Target, a plasmid stabilization protein from Hyphomicrobiales: MRAVVFTHHARSDLRRIMRFIARRSRSKALAETFIAAALARCHRMAVRATEVGRPRPDLGPGYRSLPFGRYLIIHCYEPDRLVIVRILSAYLNADPNAIRAADDDPDDA

Starting binder, a nanobody (VHH): DVQLVESGGGLVQPGGSLRLSCAASGRTSSTTVMGWFRQAPGKEREFVVAIFGPGARVDAVSLEGRFTISRDNAKNTVYLQINSLRPEDTAVYYCASFSLSSLYVTIRGRDADYWGQGTLVTVSS

Backbone model:
Amino acid sequence: MRAVVFTHHARSDLRRIMRFIARRSRSKALAETFIAAALARCHRMAVRATEVGRPRPDLGPGYRSLPFGRYLIIHCYEPDRLVIVRILSAYLNADPNAIRAADDDPDDA
Amino acid sequence: DVQLVESGGGLVQPGGSLRLSCAASGRTSSTTVMGWFRQAPGKEREFVVAIFGPGARVDAVSLEGRFTISRDNAKNTVYLQINSLRPEDTAVYYCASFSLSSLYVTIRGRDADYWGQGTLVTVSS
Repeated sequence: MRAVVFTHHARSDLRRIMRFIARRSRSKALAETFIAAALARCHRMAVRATEVGRPRPDLGPGYRSLPFGRYLIIHCYEPDRLVIVRILSAYLNADPNAIRAADDDPDDA
Repeated sequence: DVQLVESGGGLVQPGGSLRLSCAASGRTSSTTVMGWFRQAPGKEREFVVAIFGPGARVDAVSLEGRFTISRDNAKNTVYLQINSLRPEDTAVYYCASFSLSSLYVTIRGRDADYWGQGTLVTVSS
């Protein structure tokens, strides 16, 4: 079973998503429920024998994306861990500049 | 701090079913991850199943879906339903909890914040 590792940017993405949902819904509980579901999905990806998600060579070698609600989980598999690189909003599918803004402070770790 | 108390273990025949309970006391939150682990004689403790927040689940693929976790937040209790019991399911079953801040690592036993004392399940004819 691979360990799940979140980059600095992925952790920041999760905090931003939590704040956004809490503010828009006026419900801290709904935001926490969404974050718990996202984390469970990442761990489910790590326990599978096969690599999941659509290959994303446009983002870099080894990168994959997996839809999760209105978000994409950008990740890559390593021999003993699954690295969660970013968790990006669905609005990126309609706005290439939103994708570039999300990447303008990249975390190579 | 959190205290975890397992119950519901016992002797059961192959093919039978059993429900384990894990009552949590102390400070808990909706962001706490709860899991079940087991340790058979002479083996390392292994992951069985976990529940994230109110209901998102992760289970070990090798268990073929025979193990189901559920959570009653009003009672601060998680349950493990074990179906189609086999002799190899004989083990001490442990409840564990993880804070969300530890979720930047895998749900492995060494990452648990709190453990229960365990409850023995014996499957024999």

The site centered on a helical surface of the target, Glu32 to Val47, flanked by Arg11 to Arg15 and the N-terminal segment. The nanobody reached it mainly through its CDR2 and CDR3 loops. Residues are numbered sequentially along each chain, without an antibody scheme.

All structures and outcomes here were computed, and no binding was measured. Each variant was made from the best design so far, the incumbent, and compared with it. Substituted residues always belong to the binder.

## Variant 1: position 104

Tyr104 in CDR3, which rested against the target's Phe6 and Arg11, was changed to Arg. The prediction showed essentially no difference. Arg104 found no lasting partner, but the binder's Leu100, Leu103 and Ile107 gained contacts with target Leu39, Leu14 and Met1, respectively, perhaps offsetting the lost ring.

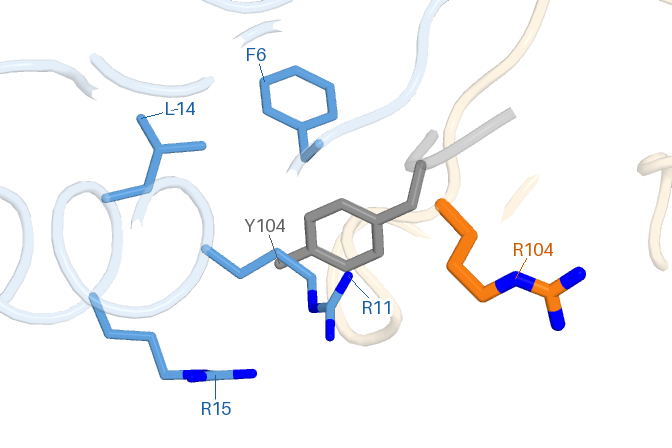
Tyr104 to Arg near Phe6 and Arg11, with the old side chain gray, the new one orange and target residues blue. Each close-up shows one of several predicted models, with close polar atoms joined by dashes; the discussion ignores those that don't recur across predictions.

## Variant 2: position 104

Tyr104 to Val replaced the same ring with a small, branched side chain. The substitution was about neutral for predicted affinity. Val104 only grazed target Val4, Val5 and Arg11. The binder's Val105 and Ile107 gained packing against His43 and Met1, while its Thr31 left Glu32. The ring seemed dispensable.

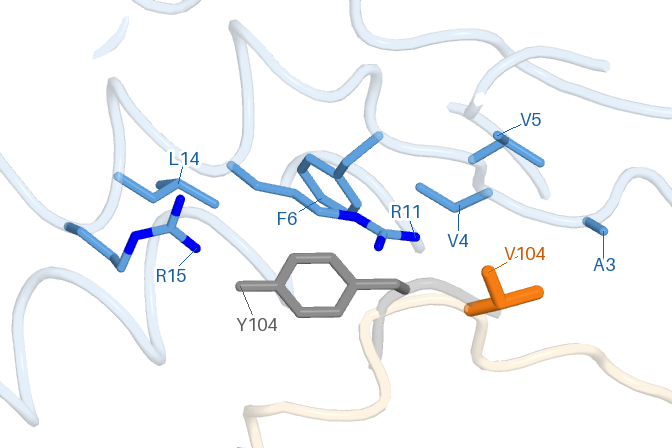
Tyr104 to Val beside target Val4, Val5, Phe6 and Arg11.

## Variant 3: position 104

Tyr104 to Asp put a negative charge in place of the ring beside target Phe6 and Arg11. Predicted binding deteriorated, and no reliable complex emerged. Aspartate might have been expected to attract Arg11, so a nearby opposite charge was apparently not enough; the cause remained unclear.

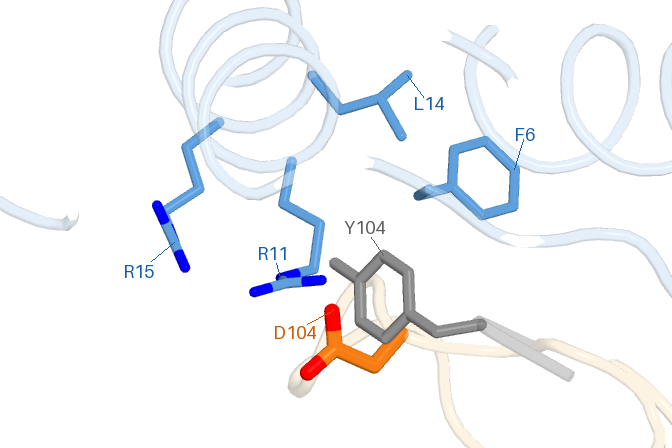
Tyr104 to Asp near target Phe6, Arg11, Leu14 and Arg15.

## Variant 4: positions 52 and 100

Phe52 to Tyr in CDR2 was paired with Leu100 to Phe in CDR3. Phe52 lay against target Ala36, Leu39, Ala40 and His43, while Leu100 brushed Leu39. In the model, the pair left the binder far worse at binding, with no dependable placement. A buried hydroxyl or a crowded ring could have been responsible, but neither was tested alone.

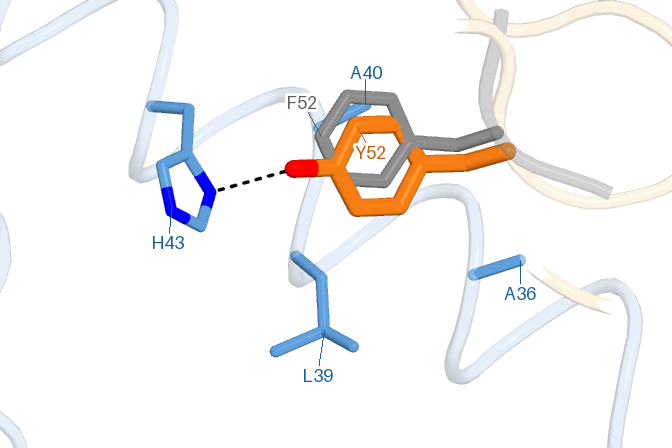
Phe52 to Tyr against target Ala36, Leu39, Ala40 and His43.

## Variant 5: position 58

Val58 in CDR2, nestled among target Ala40, His43, Arg44 and Val47, was shortened to Ala. Predicted association was disfavored relative to the incumbent, and the docking became uncertain. Removing valine's methyl groups probably left a gap against the helix.

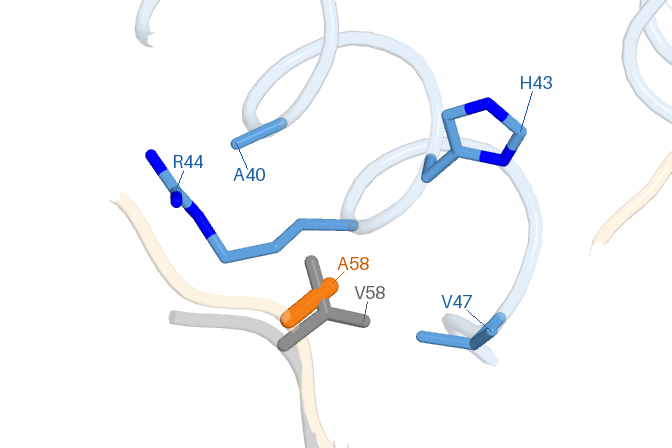
Val58 to Ala among target Ala40, His43, Arg44 and Val47.

## Variant 6: position 107

Ile107 in CDR3, which leaned on the target's His43, was changed to Leu. The computed result was better, and this variant became the incumbent. Leu107 kept the same partner, so the contacts did not explain the gain. Moving the side-chain branch away from the backbone may have eased the fit.

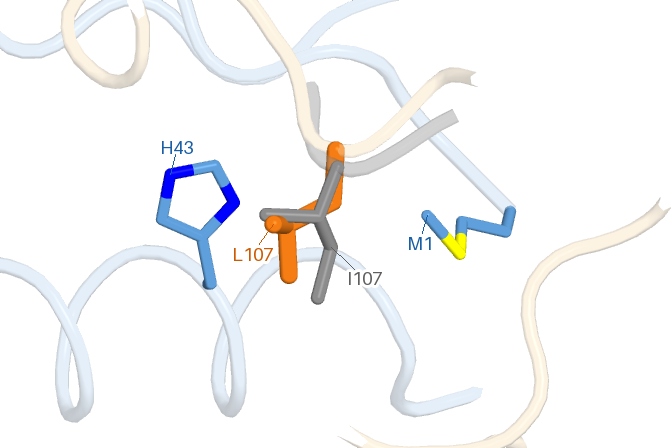
Ile107 to Leu beside target Met1 and His43.

## Variant 7: position 31

Thr31 to Ser removed a methyl group from a CDR1 residue touching target Glu32. The substitution had little effect on predicted affinity. Ser31 held no persistent contact, suggesting that this peripheral interaction contributed little.

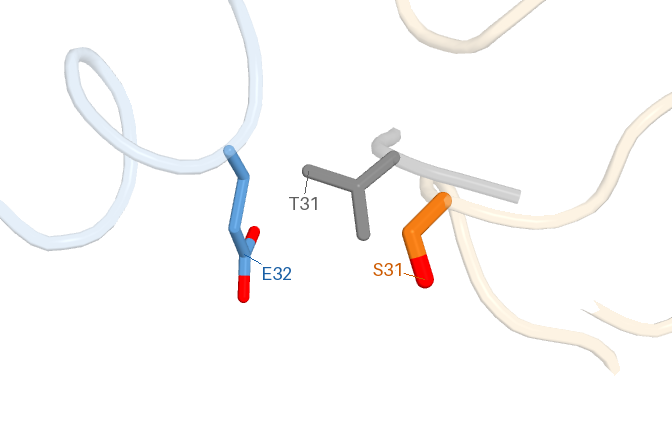
Thr31 to Ser near target Glu32.

## Variant 8: position 104

Tyr104, which in the new incumbent rested only on target Arg11, was changed to His. Modelled binding held steady. The smaller ring made no stable contact, again implying that the interface did not depend on tyrosine here.

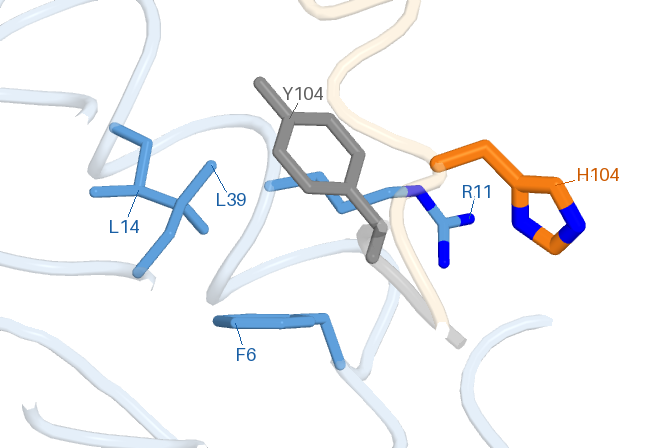
Tyr104 to His near target Phe6, Arg11, Leu14 and Leu39.

## Variant 9: position 104

Tyr104 to Arg was repeated with Leu107 present, replacing the ring against target Arg11. In the model, the binder appeared no better or worse at binding. Arg104 now sat close to the like-charged Arg11, but such long, flexible side chains may soften repulsion by reaching toward solvent.

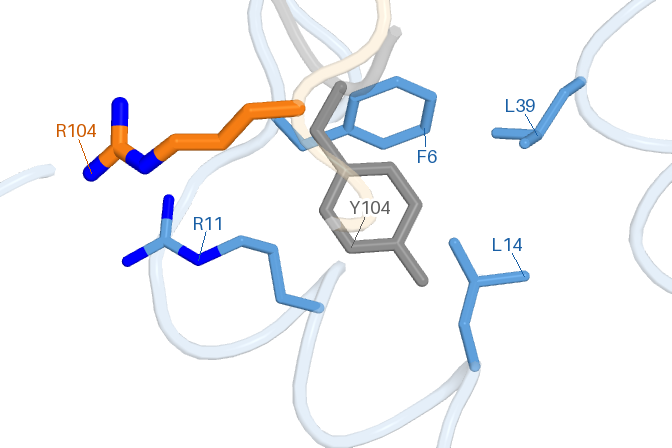
Tyr104 to Arg in the Leu107 background, near target Phe6 and Arg11.

## Variant 10: position 108

Arg108 in CDR3, lying against target Ala3, was changed to Pro. Predicted association was on par with the incumbent. Pro108 met Met1 instead, so one contact with the target's N-terminal segment may have stood in for another.

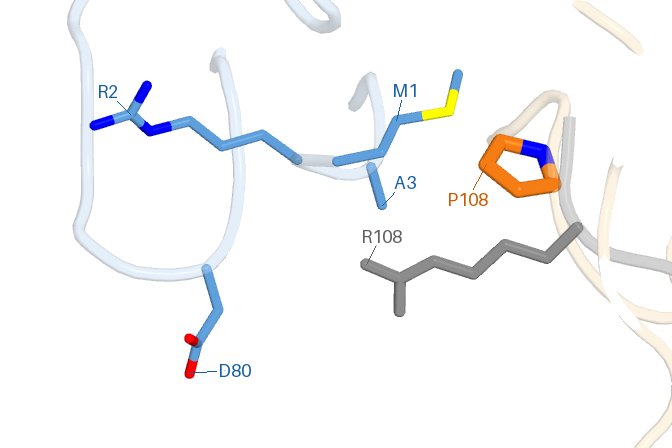
Arg108 to Pro beside target Met1, Arg2, Ala3 and Asp80.

## Variant 11: position 100

Leu100, now seated against target Leu39, was changed to polar Asn. The computed outcome was about the same. Asn100 did not maintain the contact, which was therefore probably a minor one.

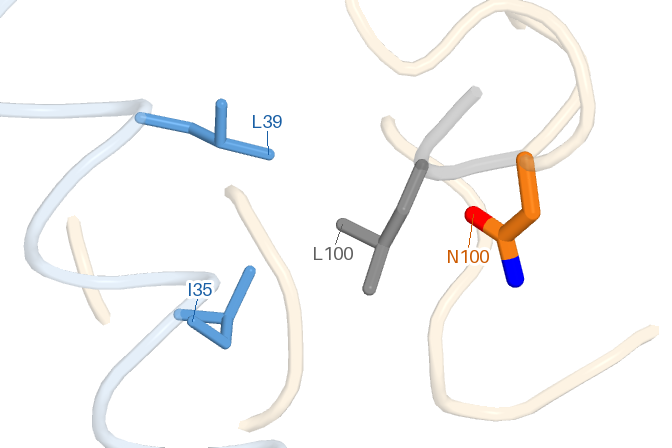
Leu100 to Asn near target Ile35 and Leu39.

## Variant 12: position 107

Leu107 to His placed an imidazole ring where leucine had met the target's His43. The substitution sharply reduced predicted affinity, and no credible binding arrangement was found. A rigid, polar ring presumably fitted poorly in a space suited to an aliphatic side chain.

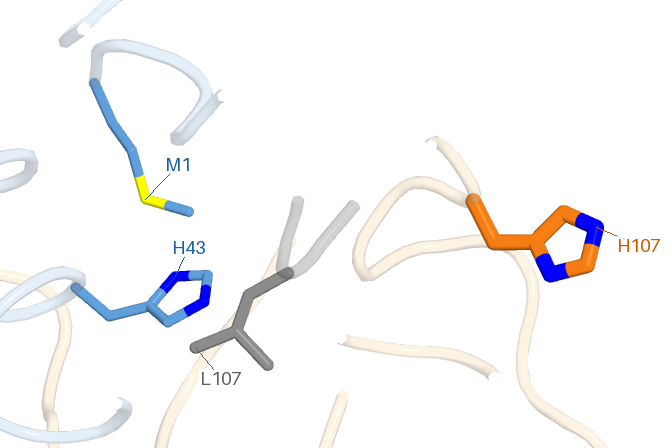
Leu107 to His, overlaid on the earlier design's pose, with target Met1 and His43.

## Variant 13: positions 103 and 104

Leu103 to Phe was combined with Tyr104 to Lys. Leu103 had only skimmed target Phe6, and Tyr104 had rested on Arg11. Predicted binding improved, and both substitutions were carried forward.

Phe103 settled against target Arg11, Leu14 and Leu39, Lys104 just brushed Arg11, and the binder's Arg108 gained a hydrogen bond to the backbone of target Asp80. A phenyl ring could plausibly cover the leucines and the aliphatic stem of Arg11, although neither substitution's share was isolated.

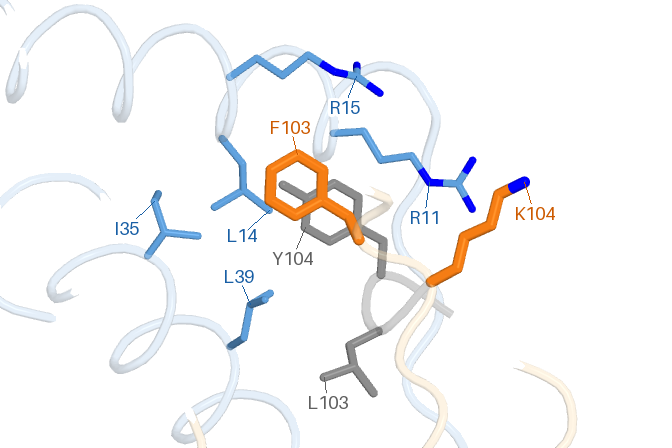
Leu103 to Phe and Tyr104 to Lys, with the old binder overlaid on the new pose, near target Arg11, Leu14 and Leu39.

## Variant 14: position 30

Ser30 in CDR1, in marginal contact with target Glu32, was changed to Asp. In the model, this left the binder far better at binding, and the variant became the incumbent. Asp30 had no regular partner, and neighboring Thr31 lost its contact with Glu32, so direct contacts did not account for the gain. Long-range attraction to the arginine-rich target or an altered loop shape might have contributed.

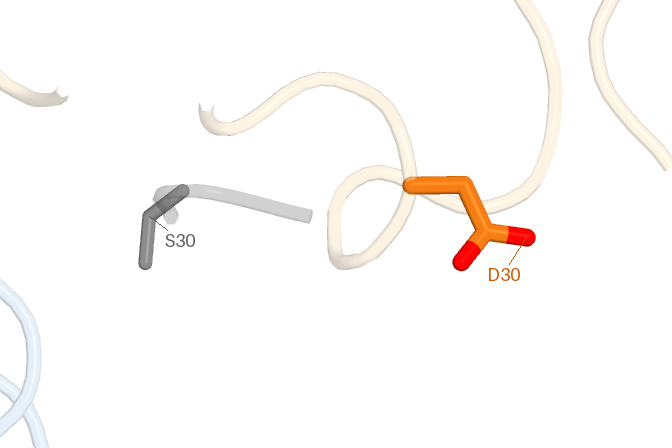
Ser30 to Asp, with the old binder overlaid on the new pose and no target residue close enough to draw.

## Variant 15: positions 103 and 107

Phe103 to Glu accompanied Leu107 to Tyr. Phe103 by then lay against target Arg11, Leu14, Arg15 and Ile35, and Leu107 against His43. Predicted association was strongly disfavored, and the binder could not be placed with confidence. Glutamate may have given up more nonpolar packing than the arginines could repay, or tyrosine may have crowded His43; the effects were not separable.

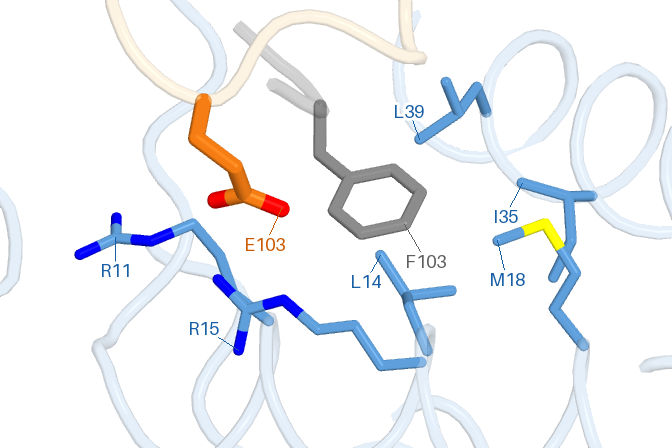
Phe103 to Glu, overlaid on the earlier design's pose, among target Arg11, Leu14, Arg15 and Ile35.

## Variant 16: position 31

Thr31 to Ser was repeated, now that Thr31 had no sustained target contact. This time the prediction was worse. Ser31 also stayed clear of the target, and the binder's Leu100 gained contact with Leu39, neither of which explained the decline. Since the substitution had earlier been neutral, threonine may have mattered to loop shape only in this later background.

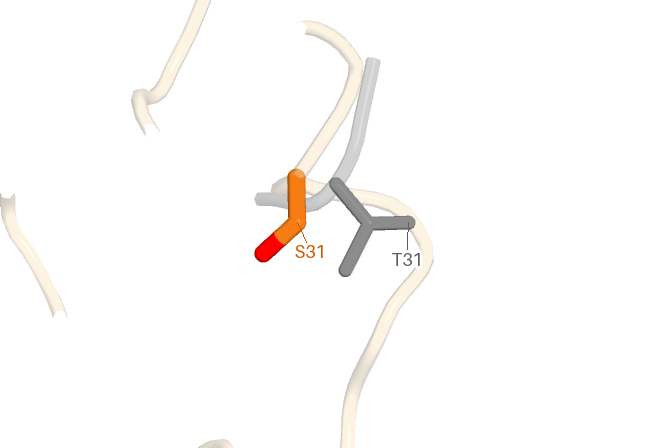
Thr31 to Ser, with no target residue close enough to draw.

## Variant 17: positions 55 and 106

Gly55 to Asp in CDR2 was paired with Thr106 to Asn in CDR3. Neither original residue consistently touched the target. The pair enhanced predicted affinity and was kept. Asp55 remained without a partner and Asn106 grazed target Ala3, while the binder's Leu107 and Arg108 gained contacts with Met1 and Arg2, respectively. Closer seating of CDR3 or the added negative charge may have helped, but neither substitution could be credited alone.

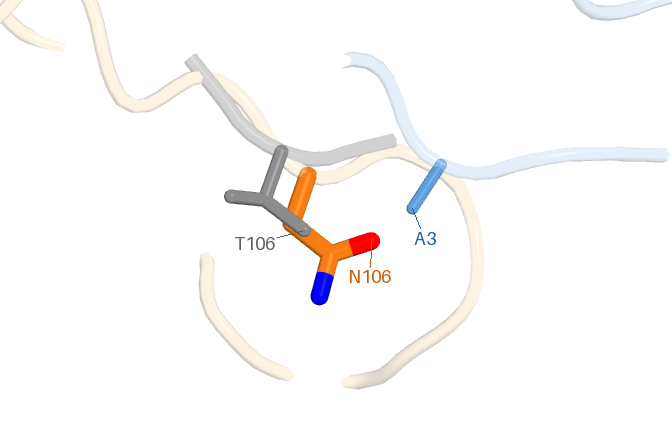
Thr106 to Asn beside target Ala3.

## The resulting design

Variant 17 was the best overall, predicted to bind far better than the start and with a confidently modelled interface. It carried Ser30 to Asp, Gly55 to Asp, Leu103 to Phe, Tyr104 to Lys, Thr106 to Asn and Ile107 to Leu.

Final sequence: DVQLVESGGGLVQPGGSLRLSCAASGRTSDTTVMGWFRQAPGKEREFVVAIFGPDARVDAVSLEGRFTISRDNAKNTVYLQINSLRPEDTAVYYCASFSLSSFKVNLRGRDADYWGQGTLVTVSS

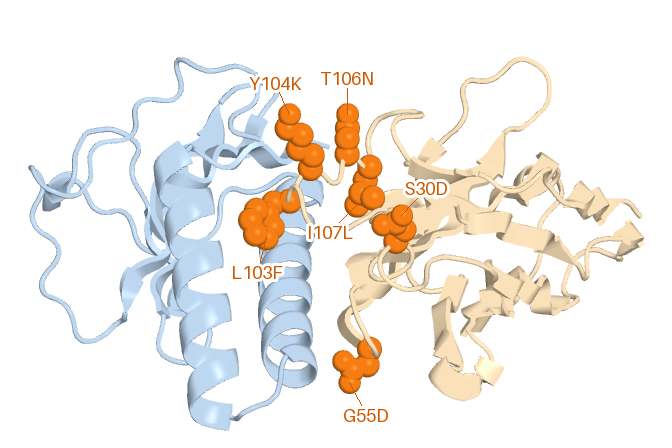
The final complex, with the target pale blue, the binder pale orange and side chains that differ from the start as orange spheres.

## What the target wants

The predictions favored nonpolar coverage of the target's helices: binder Phe52 over Ala36, Leu39, Ala40 and His43, Val58 between Ala40 and Val47, and Phe103 against Arg11, Leu14, Arg15, Ile35 and Leu39. At binder position 107, beside Met1 and His43, they preferred Leu to Ile or His. Backbone hydrogen bonds from binder Arg57 to Arg44 and Val105 to His43 persisted from start to finish. Binder Arg108 bonded to the backbone of Met1 and Asp80, although Pro had been tolerated there earlier.

Away from direct contact, the predictions favored Asp30 and, alongside it, Thr31. Position 104 accepted varied side chains, and position 100 accepted Asn. They argued against Asp104, Ala58 and His107, and against the pairs Tyr52 with Phe100 and Glu103 with Tyr107. Acidic residues were thus favored at the periphery, but no variant that placed one beside the target's Arg11 was predicted to benefit.